A binder for this site faces a chemically mixed surface. On the target, a stress-response A/B barrel domain-containing protein, a helix runs beside a beta strand, bringing arginines, lysines and an aspartate close to a greasy leucine and tryptophan. Covering such a patch means displacing water from polar and nonpolar groups alike.

The target sequence: MIEHNVFWQFRHDASQETIRSVAKALLDMGTHIPSIKRARWYDNLSREQRDKGFHHMIALWFEDRSALEAYLAHPHHQSVSGDILLPALAQGVESLLVFDRQAEDGTDGR

The starting binder, a 123-residue nanobody: EVQLLESGGGEVQPGGSLRLSCAASGFTFSDSAMSWYRQAPGKQREWVSTINPGGSTKYAESVKGRFTISRDNAKNTLYLQMSSLRAEDTAVYYCATVGGLGFTIDVDYIKYWGQGTLVTVKP

Structure prediction before any mutation:
């Protein structure tokens, strides 16, 4: 399974309600894009003052690389990213950090 | 703590209708995706439907066009309107959530479950 992690820097004037609205719009992709198995939004809890402005992230889980690539190419993902996410970021795509990892199936507790 | 309480189950004839409710407490309901699952006797628990906080919905293919998921954020209540019921819909129906900003259709990642309400569609 692949875990697709995206960290972002919102505009300094973005309210908490705006940030929550963006989070909900991104998580809503799970009802439109079949390849998304799971999604979870996280707030950065670090207090070391080394977050570099990355106060939020989303994690998305995909069956494999092919499923992740289908998500990235999906018109709904491209619309949400362009119309909702990027306008709320401090510097557009420069405010994104992407980290993909091989995730174990955490559900193998059968 | 988190509590989910289903109601509205019962016996119904084929082609009939039922409305299930789930009363939720102990978390921010308006931020959470909410789901229905079901378990027929001797079978694995299966995903039925999910509604996101913004109201968008997804359905299992077996119930699409027959079931409607909805929510009332002011009442912290999740609903499932079931129509055109069939014998294979006989199951215990569960209200479910991950309890925060998240989405899944994977039963193994659900954190919170209700106790269930029985729906029986008579032959």
């Amino acid at each position: 399974m692949i875990e697709h992690n995206v960290f972002w820097q919102f505009r300094h004037d973005a309210s908490q309600e705006t940030i929550r609205s963006v989070a909900k719009a991104l998580l809503d992709m799970g009802t439109h894009i079949p390849s998304i198995k799971r999604a979870r939004w996280y707030d950065n809890l670090s207090r070391e003052q080394r977050d570099k402005g990355f106060h939020h992230m989303i994690a998305l889980w995909f069956e494999d690389r092919s499923a992740l690539e289908a998500y990235l190419a999906h018109p709904h993902h491209q619309s949400v990213s362009g119309d909702i996410l990027l306008p709320a970021l401090a510097q557009g795509v420069e405010s994104l950090l992407v980290f993909d990892r091989q995730a174990e199936d955490g559900t193998d507790g059968r | 703590e988190v509590q989910l309480l289903e109601s509205g189950g019962g016996e119904v004839q084929p082609g009939g209708s039922l409305r299930l409710s789930c009363a939720a407490s102990g978390f921010t309901f308006s931020d959470s995706a909410m789901s229905w699952y079901r378990q027929a006797p001797g079978k694995q628990r299966e995903w039925v439907s999910t509604i996101n906080p913004g109201g968008s919905t997804k359905y299992a293919e077996s119930v699409k066009g027959r079931f409607t998921i909805s929510r009332d954020n002011a009442k912290n209540t999740l609903y499932l309107q079931m129509s055109s019921l069939r014998a294979e819909d006989t199951a215990v129906y569960y209200c479910a959530t991950v309890g925060g900003l998240g989405f899944t259709i994977d039963v193994d990642y659900i954190k919170y479950w209700g106790q269930g309400t029985l729906v029986t569609v008579k032959p």

All structures and binding effects here are computed, and none has been measured. Numbering is sequential along each chain and follows no antibody scheme.

At the start, the binder's CDR1 and CDR2 loops meet the target helix, while CDR3 pairs with the strand. Each step mutates the baseline, meaning the best design so far, and only improvements are carried forward.

## Step 1: Position 103

With F to Y at position 103, binding probably stays about the same. Both rings rest against target G30, and both residues form a backbone hydrogen bond with target A39. The new hydroxyl also bonds to the G30 backbone, perhaps only repaying the cost of leaving water. The baseline keeps F103.

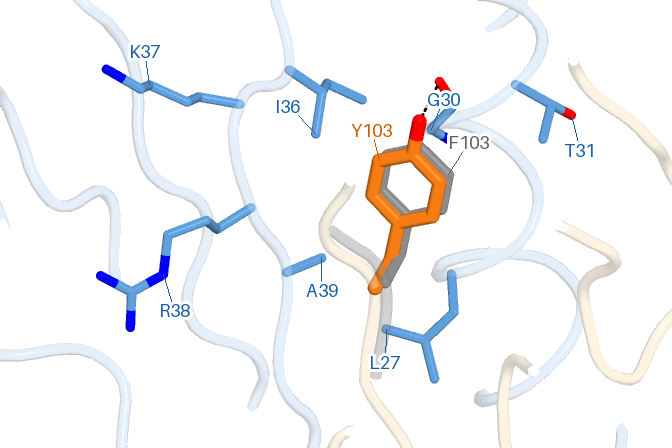
F to Y at position 103 near target G30 and A39, with the old side chain gray, the new one orange and target residues blue. Each close-up shows one of several predicted models, with close polar atoms joined by dashes; only those that persist from model to model count as bonds in the text.

## Step 2: Position 104

The variant with T to I at position 104 is predicted to bind far less tightly than the baseline. Binder T104 only grazes target K37 and R38, and the variant has no reliable modelled position, so the contacts do not explain the loss.

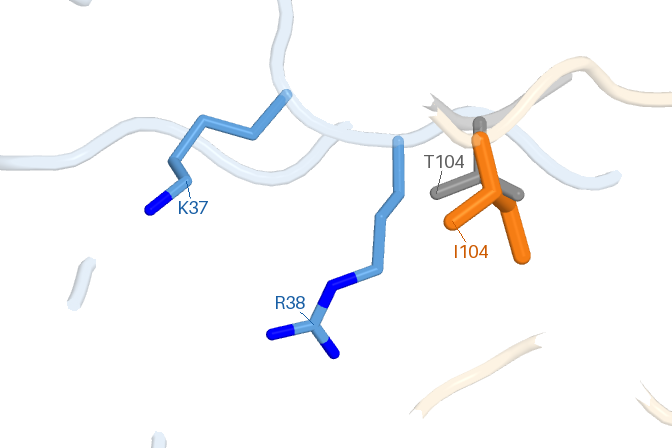
T to I at position 104, overlaid on the earlier pose beside target K37 and R38.

## Step 3: Position 109

After Y to T at position 109, engagement with the target likely fades. The tyrosine lies against target R38 and G106 and hydrogen bonds to the G106 backbone. Where the variant sits is uncertain, but threonine is probably too short to cover that surface.

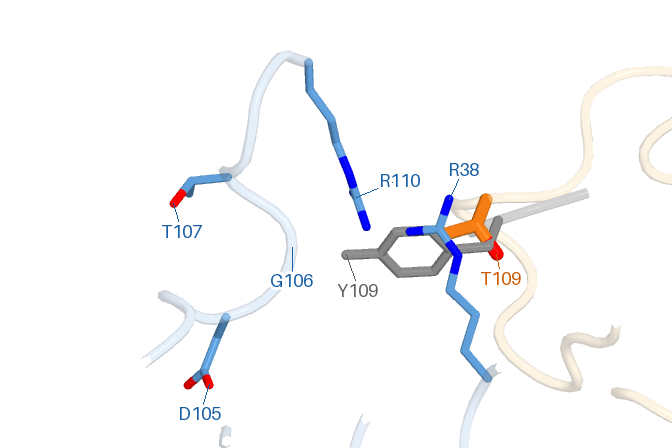
Y to T at position 109, near target R38 and G106.

## Step 4: Position 101

Following L to R at position 101, the binder is expected to hold the target far less tightly. Binder L101 nestles against target K24, L27 and W41, with its backbone bonded to that of W41. No dependable pose emerges for arginine, whose long, charged side chain plausibly suits this greasy spot poorly.

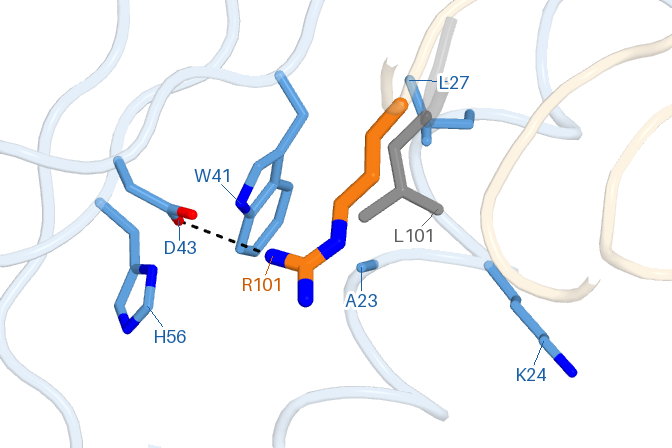
L to R at position 101, near target K24, L27 and W41.

## Step 5: Positions 101 and 104

With L to T at position 101 and T to I at position 104, binding probably deteriorates sharply. The pose is unresolved. Threonine may forfeit leucine's packing against target L27 and W41, but the mutation at 104 is damaging by itself, so the cost at 101 is unknown.

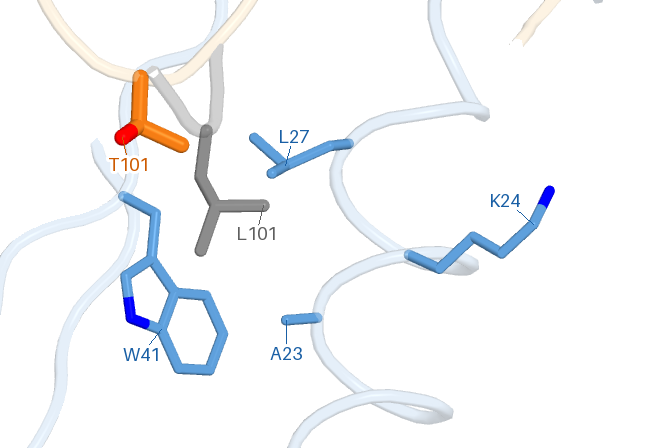
L to T at position 101, near target L27 and W41.

## Step 6: Positions 102 and 105

The variant with G to E at position 102 and I to Y at position 105 is predicted to bind more tightly, and becomes the baseline. Where glycine hardly meets the target, glutamate forms salt bridges with target R38 and R40 and leans on R40. Binder residue 105 only brushes target K37, before and after.

Elsewhere, the backbone of binder S30 gains a bond to target K24, while binder L101 loses its contact there. Pairing an acid with neighbouring arginines is the likeliest benefit, although this step cannot separate the two mutations.

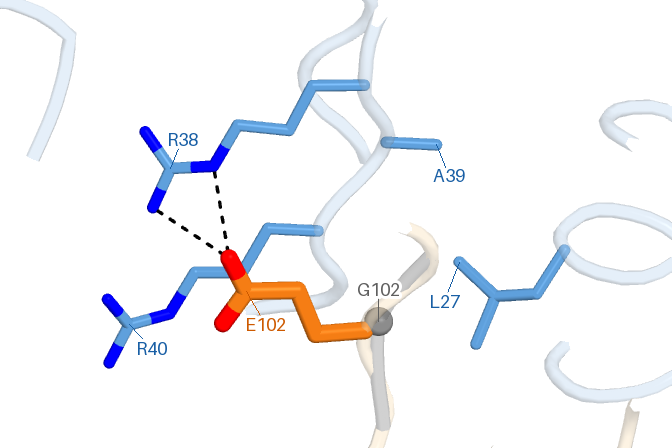
G to E at position 102, near target R38 and R40.

## Step 7: Position 54

After G to N at position 54, engagement likely remains steady. Glycine has no lasting contact, whereas asparagine touches and hydrogen bonds to target D28. Losses nearby may cancel that gain: binder N52 stops packing against D28, and binder S56 loses its bond to target T31. The baseline is unchanged.

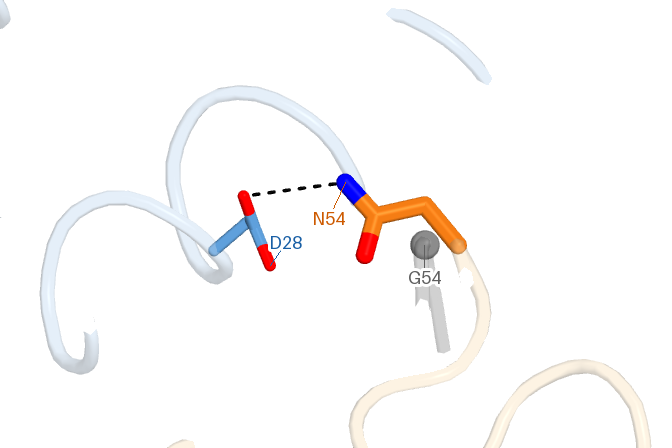
G to N at position 54, beside target D28.

## Step 8: Position 30

Following S to L at position 30, the binder is expected to hold on about as tightly as before. The backbone bond to target K24 gives way to a glancing contact, and binder S56 loses its bond to target T31. Neither bond appears essential. Serine stays.

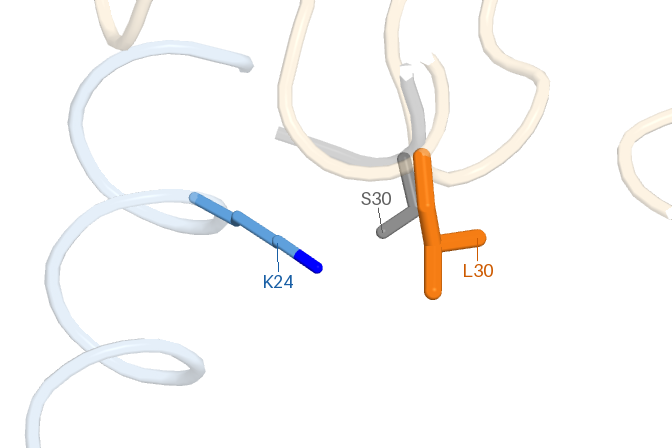
S to L at position 30, beside target K24.

## Step 9: Positions 54 and 103

With G to K at position 54 and F to H at position 103, binding probably deteriorates greatly. The variant cannot be placed reliably. Histidine is more polar than the phenylalanine lying against target G30 and I36, and lysine adds bulk and charge where glycine has no steady contact. Either could be responsible.

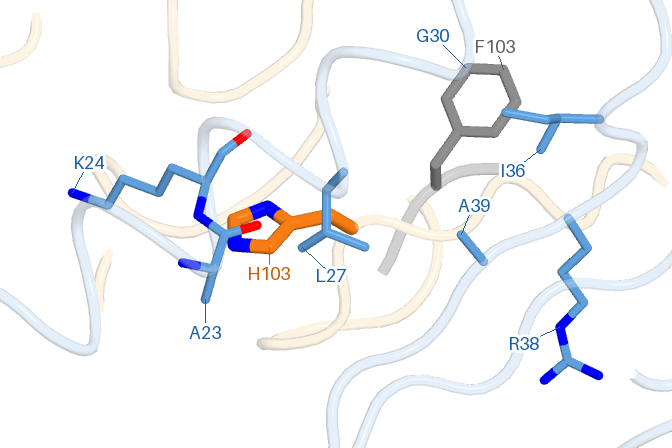
F to H at position 103, overlaid on the earlier pose near target G30, I36 and A39.

## Step 10: Position 101

The variant with L to I at position 101 is predicted to bind far less tightly. Isoleucine is as greasy as leucine but branches closer to the backbone. With no trustworthy pose to inspect, one inference is that fitting against target L27 and W41 depends on shape as well as hydrophobicity.

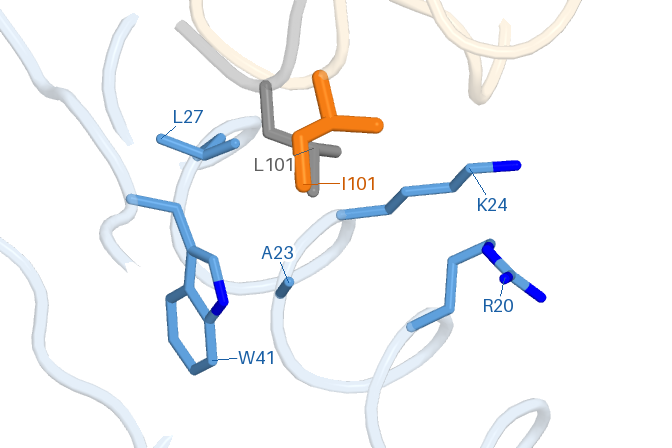
L to I at position 101, near target L27 and W41.

## Step 11: Positions 56 and 101

After S to K at position 56 and L to Y at position 101, engagement likely falls steeply. No clear pose results. Lysine may disrupt serine's hydrogen bonds to target D28 and T31, while tyrosine may crowd target L27 and W41. Their effects cannot be separated here.

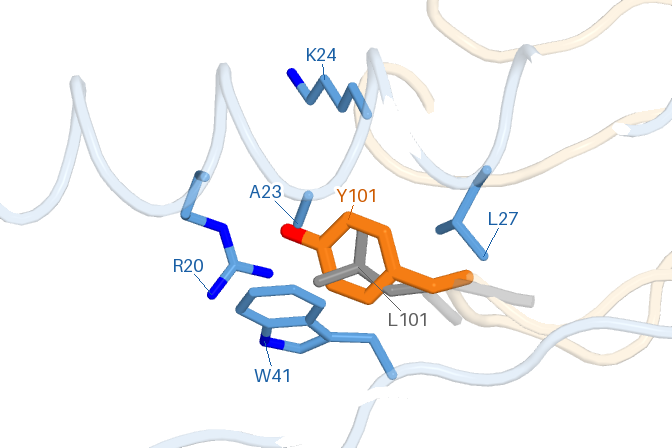
L to Y at position 101, overlaid on the earlier pose near target L27 and W41.

## Step 12: Positions 52 and 102

Following N to D at position 52 and E to R at position 102, binding is expected to be far weaker. The new arrangement is uncertain, but both mutations could cause repulsion. One puts an acid beside target D28, and the other turns the salt-bridge partner of target R38 and R40 positive.

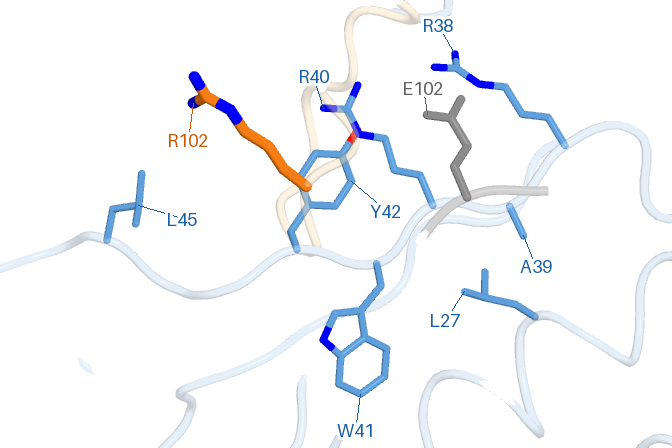
E to R at position 102, overlaid on the earlier pose near target R38 and R40.

## Step 13: Position 56

With S to H at position 56, binding probably persists much as before. Histidine gives up the bond to target D28, keeps the one to T31, and presses against T31 and H32. Binder N52 gains hydrogen bonds, while binder K58 and F103 lose some packing. The trade looks even, and S56 stays.

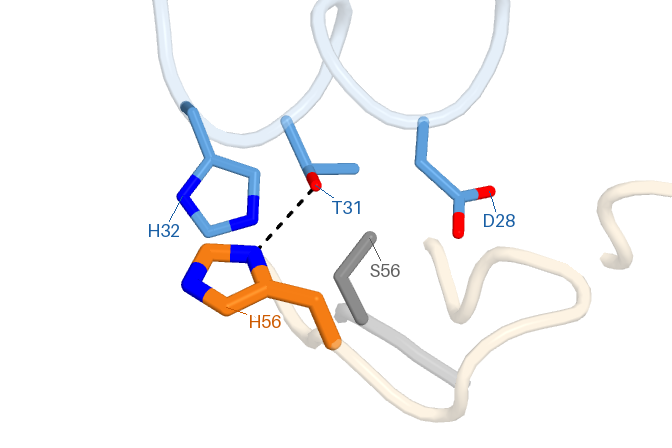
S to H at position 56, near target D28, T31 and H32.

## Step 14: Position 109

The variant with Y to F at position 109 is predicted to bind about as tightly as the baseline, which keeps tyrosine. Phenylalanine still covers target R38 and G106, and touches T107 in place of R110. Given the loss with threonine, the ring seems to matter more than its hydroxyl.

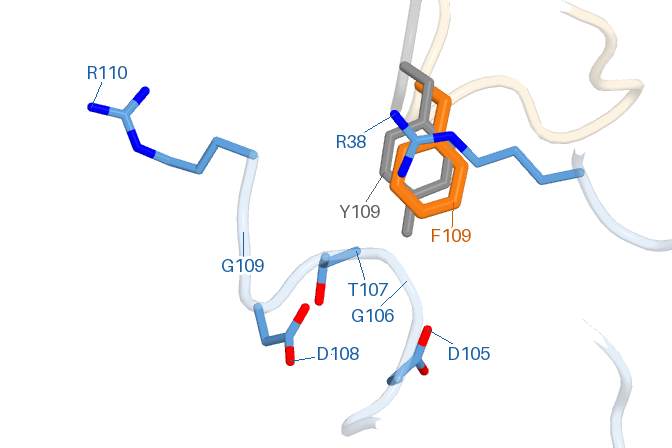
Y to F at position 109, near target R38, G106, T107 and R110.

## Step 15: Positions 52 and 109

After N to D at position 52 and Y to F at position 109, engagement likely fades severely. Since phenylalanine alone is tolerated, the evidence points to the aspartate. There is no reliable pose, but an acid replacing the neutral asparagine would plausibly repel target D28.

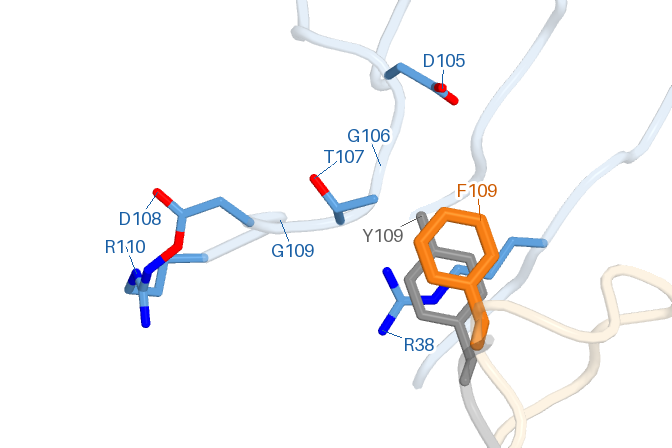
Y to F at position 109, with target R38 and G106.

## Step 16: Position 52

Following N to T at position 52, the binder is expected to grip more tightly, making this the new baseline. Asparagine merely rests against target D28, whereas threonine also hydrogen bonds to it and touches target T31. Binder S56 and F103 settle against T31 too, although S56 loses its bond there. A compact, neutral donor seems to suit this part of the helix.

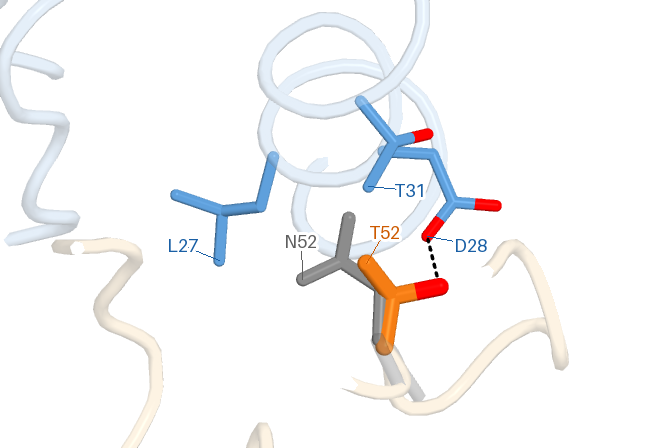
N to T at position 52, near target D28 and T31.

## Step 17: Position 54

With G to N at position 54, now alongside binder T52, binding probably improves, and the mutation joins the baseline. Glycine skims target D28, and asparagine only skims K24, A25 and D28, so the contacts offer little explanation. The same mutation makes no clear difference in step 7, suggesting that its value depends on its neighbours.

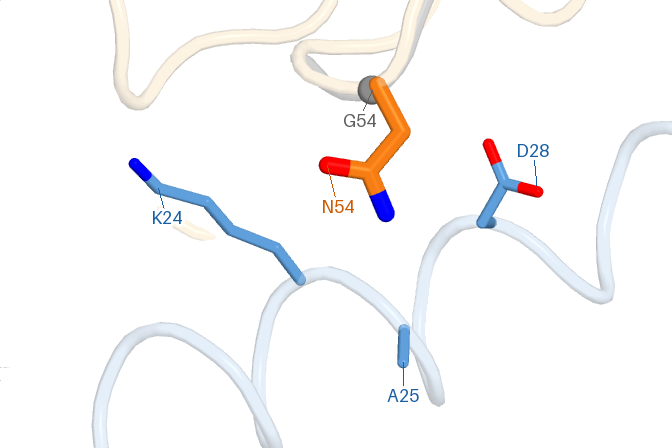
G to N at position 54, near target K24, A25 and D28.

## Step 18: Positions 53 and 56

The variant with P to N at position 53 and S to A at position 56 is predicted to bind far less tightly. Residue 53 still meets target K24. Alanine still touches target T31 but lacks serine's bonds to target D28 and H32, and binder K58 slips off T31. The cause could be the missing hydroxyl, the loss of proline's rigidity, or both.

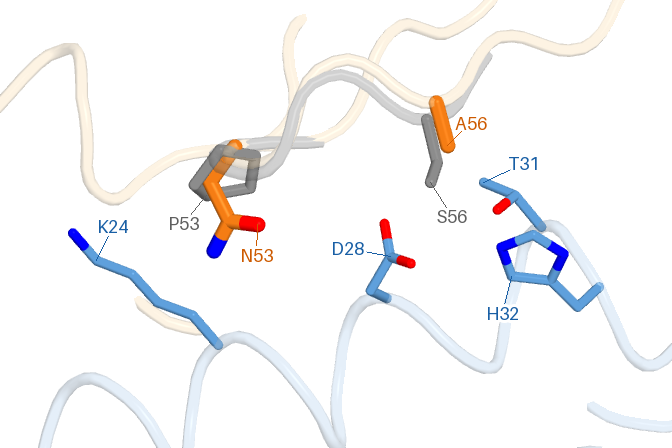
P to N at position 53 and S to A at position 56, near target K24, D28, T31 and H32.

## Step 19: Position 105

After Y to I at position 105, engagement likely intensifies, and the mutation is kept. In the baseline, tyrosine hydrogen bonds to the backbone of target G30, while isoleucine makes no lasting contact, so contacts do not account for the gain. Because this restores the starting residue, it supports binder E102 as the useful half of step 6.

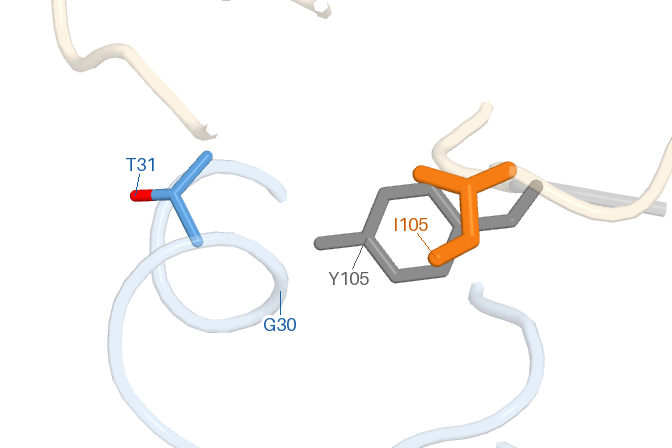
Y to I at position 105, near target G30 and T31.

## What this target wants

The best design overall comes from step 19 and is predicted to bind far better than the start, with a confidently modelled interface. It carries N to T at position 52, G to N at position 54 and G to E at position 102.

Its sequence: EVQLLESGGGEVQPGGSLRLSCAASGFTFSDSAMSWYRQAPGKQREWVSTITPNGSTKYAESVKGRFTISRDNAKNTLYLQMSSLRAEDTAVYYCATVGGLEFTIDVDYIKYWGQGTLVTVKP

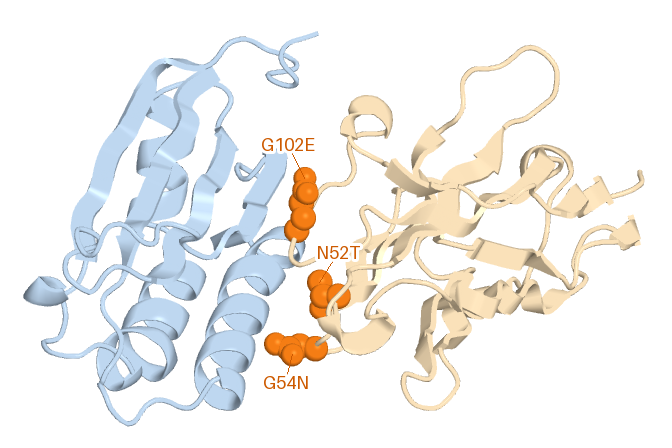
The final complex, with the target pale blue, the binder pale orange and side chains that differ from the start as orange spheres.

Along the strand, the predictions favor a CDR3 whose backbone pairs with target A39 and W41. They prefer leucine at binder position 101 against target L27 and W41, and glutamate at 102 facing target R38 and R40. Either phenylalanine or tyrosine serves at 103 and 109. Threonine at 104 and isoleucine at 105 are favored despite little direct contact.

Along the helix, the predictions favor neutral hydrogen-bonding side chains around target D28 and T31: threonine at binder position 52, asparagine alongside it at 54, and serine at 56, where histidine is also tolerated. Binder D31 forms salt bridges with target R20 and K24, though no step tests it.

The predictions argue against arginine or even isoleucine at 101, an acid at 52, isoleucine at 104, shrinking the ring at 109 to threonine, and replacing binder P53 and S56 together.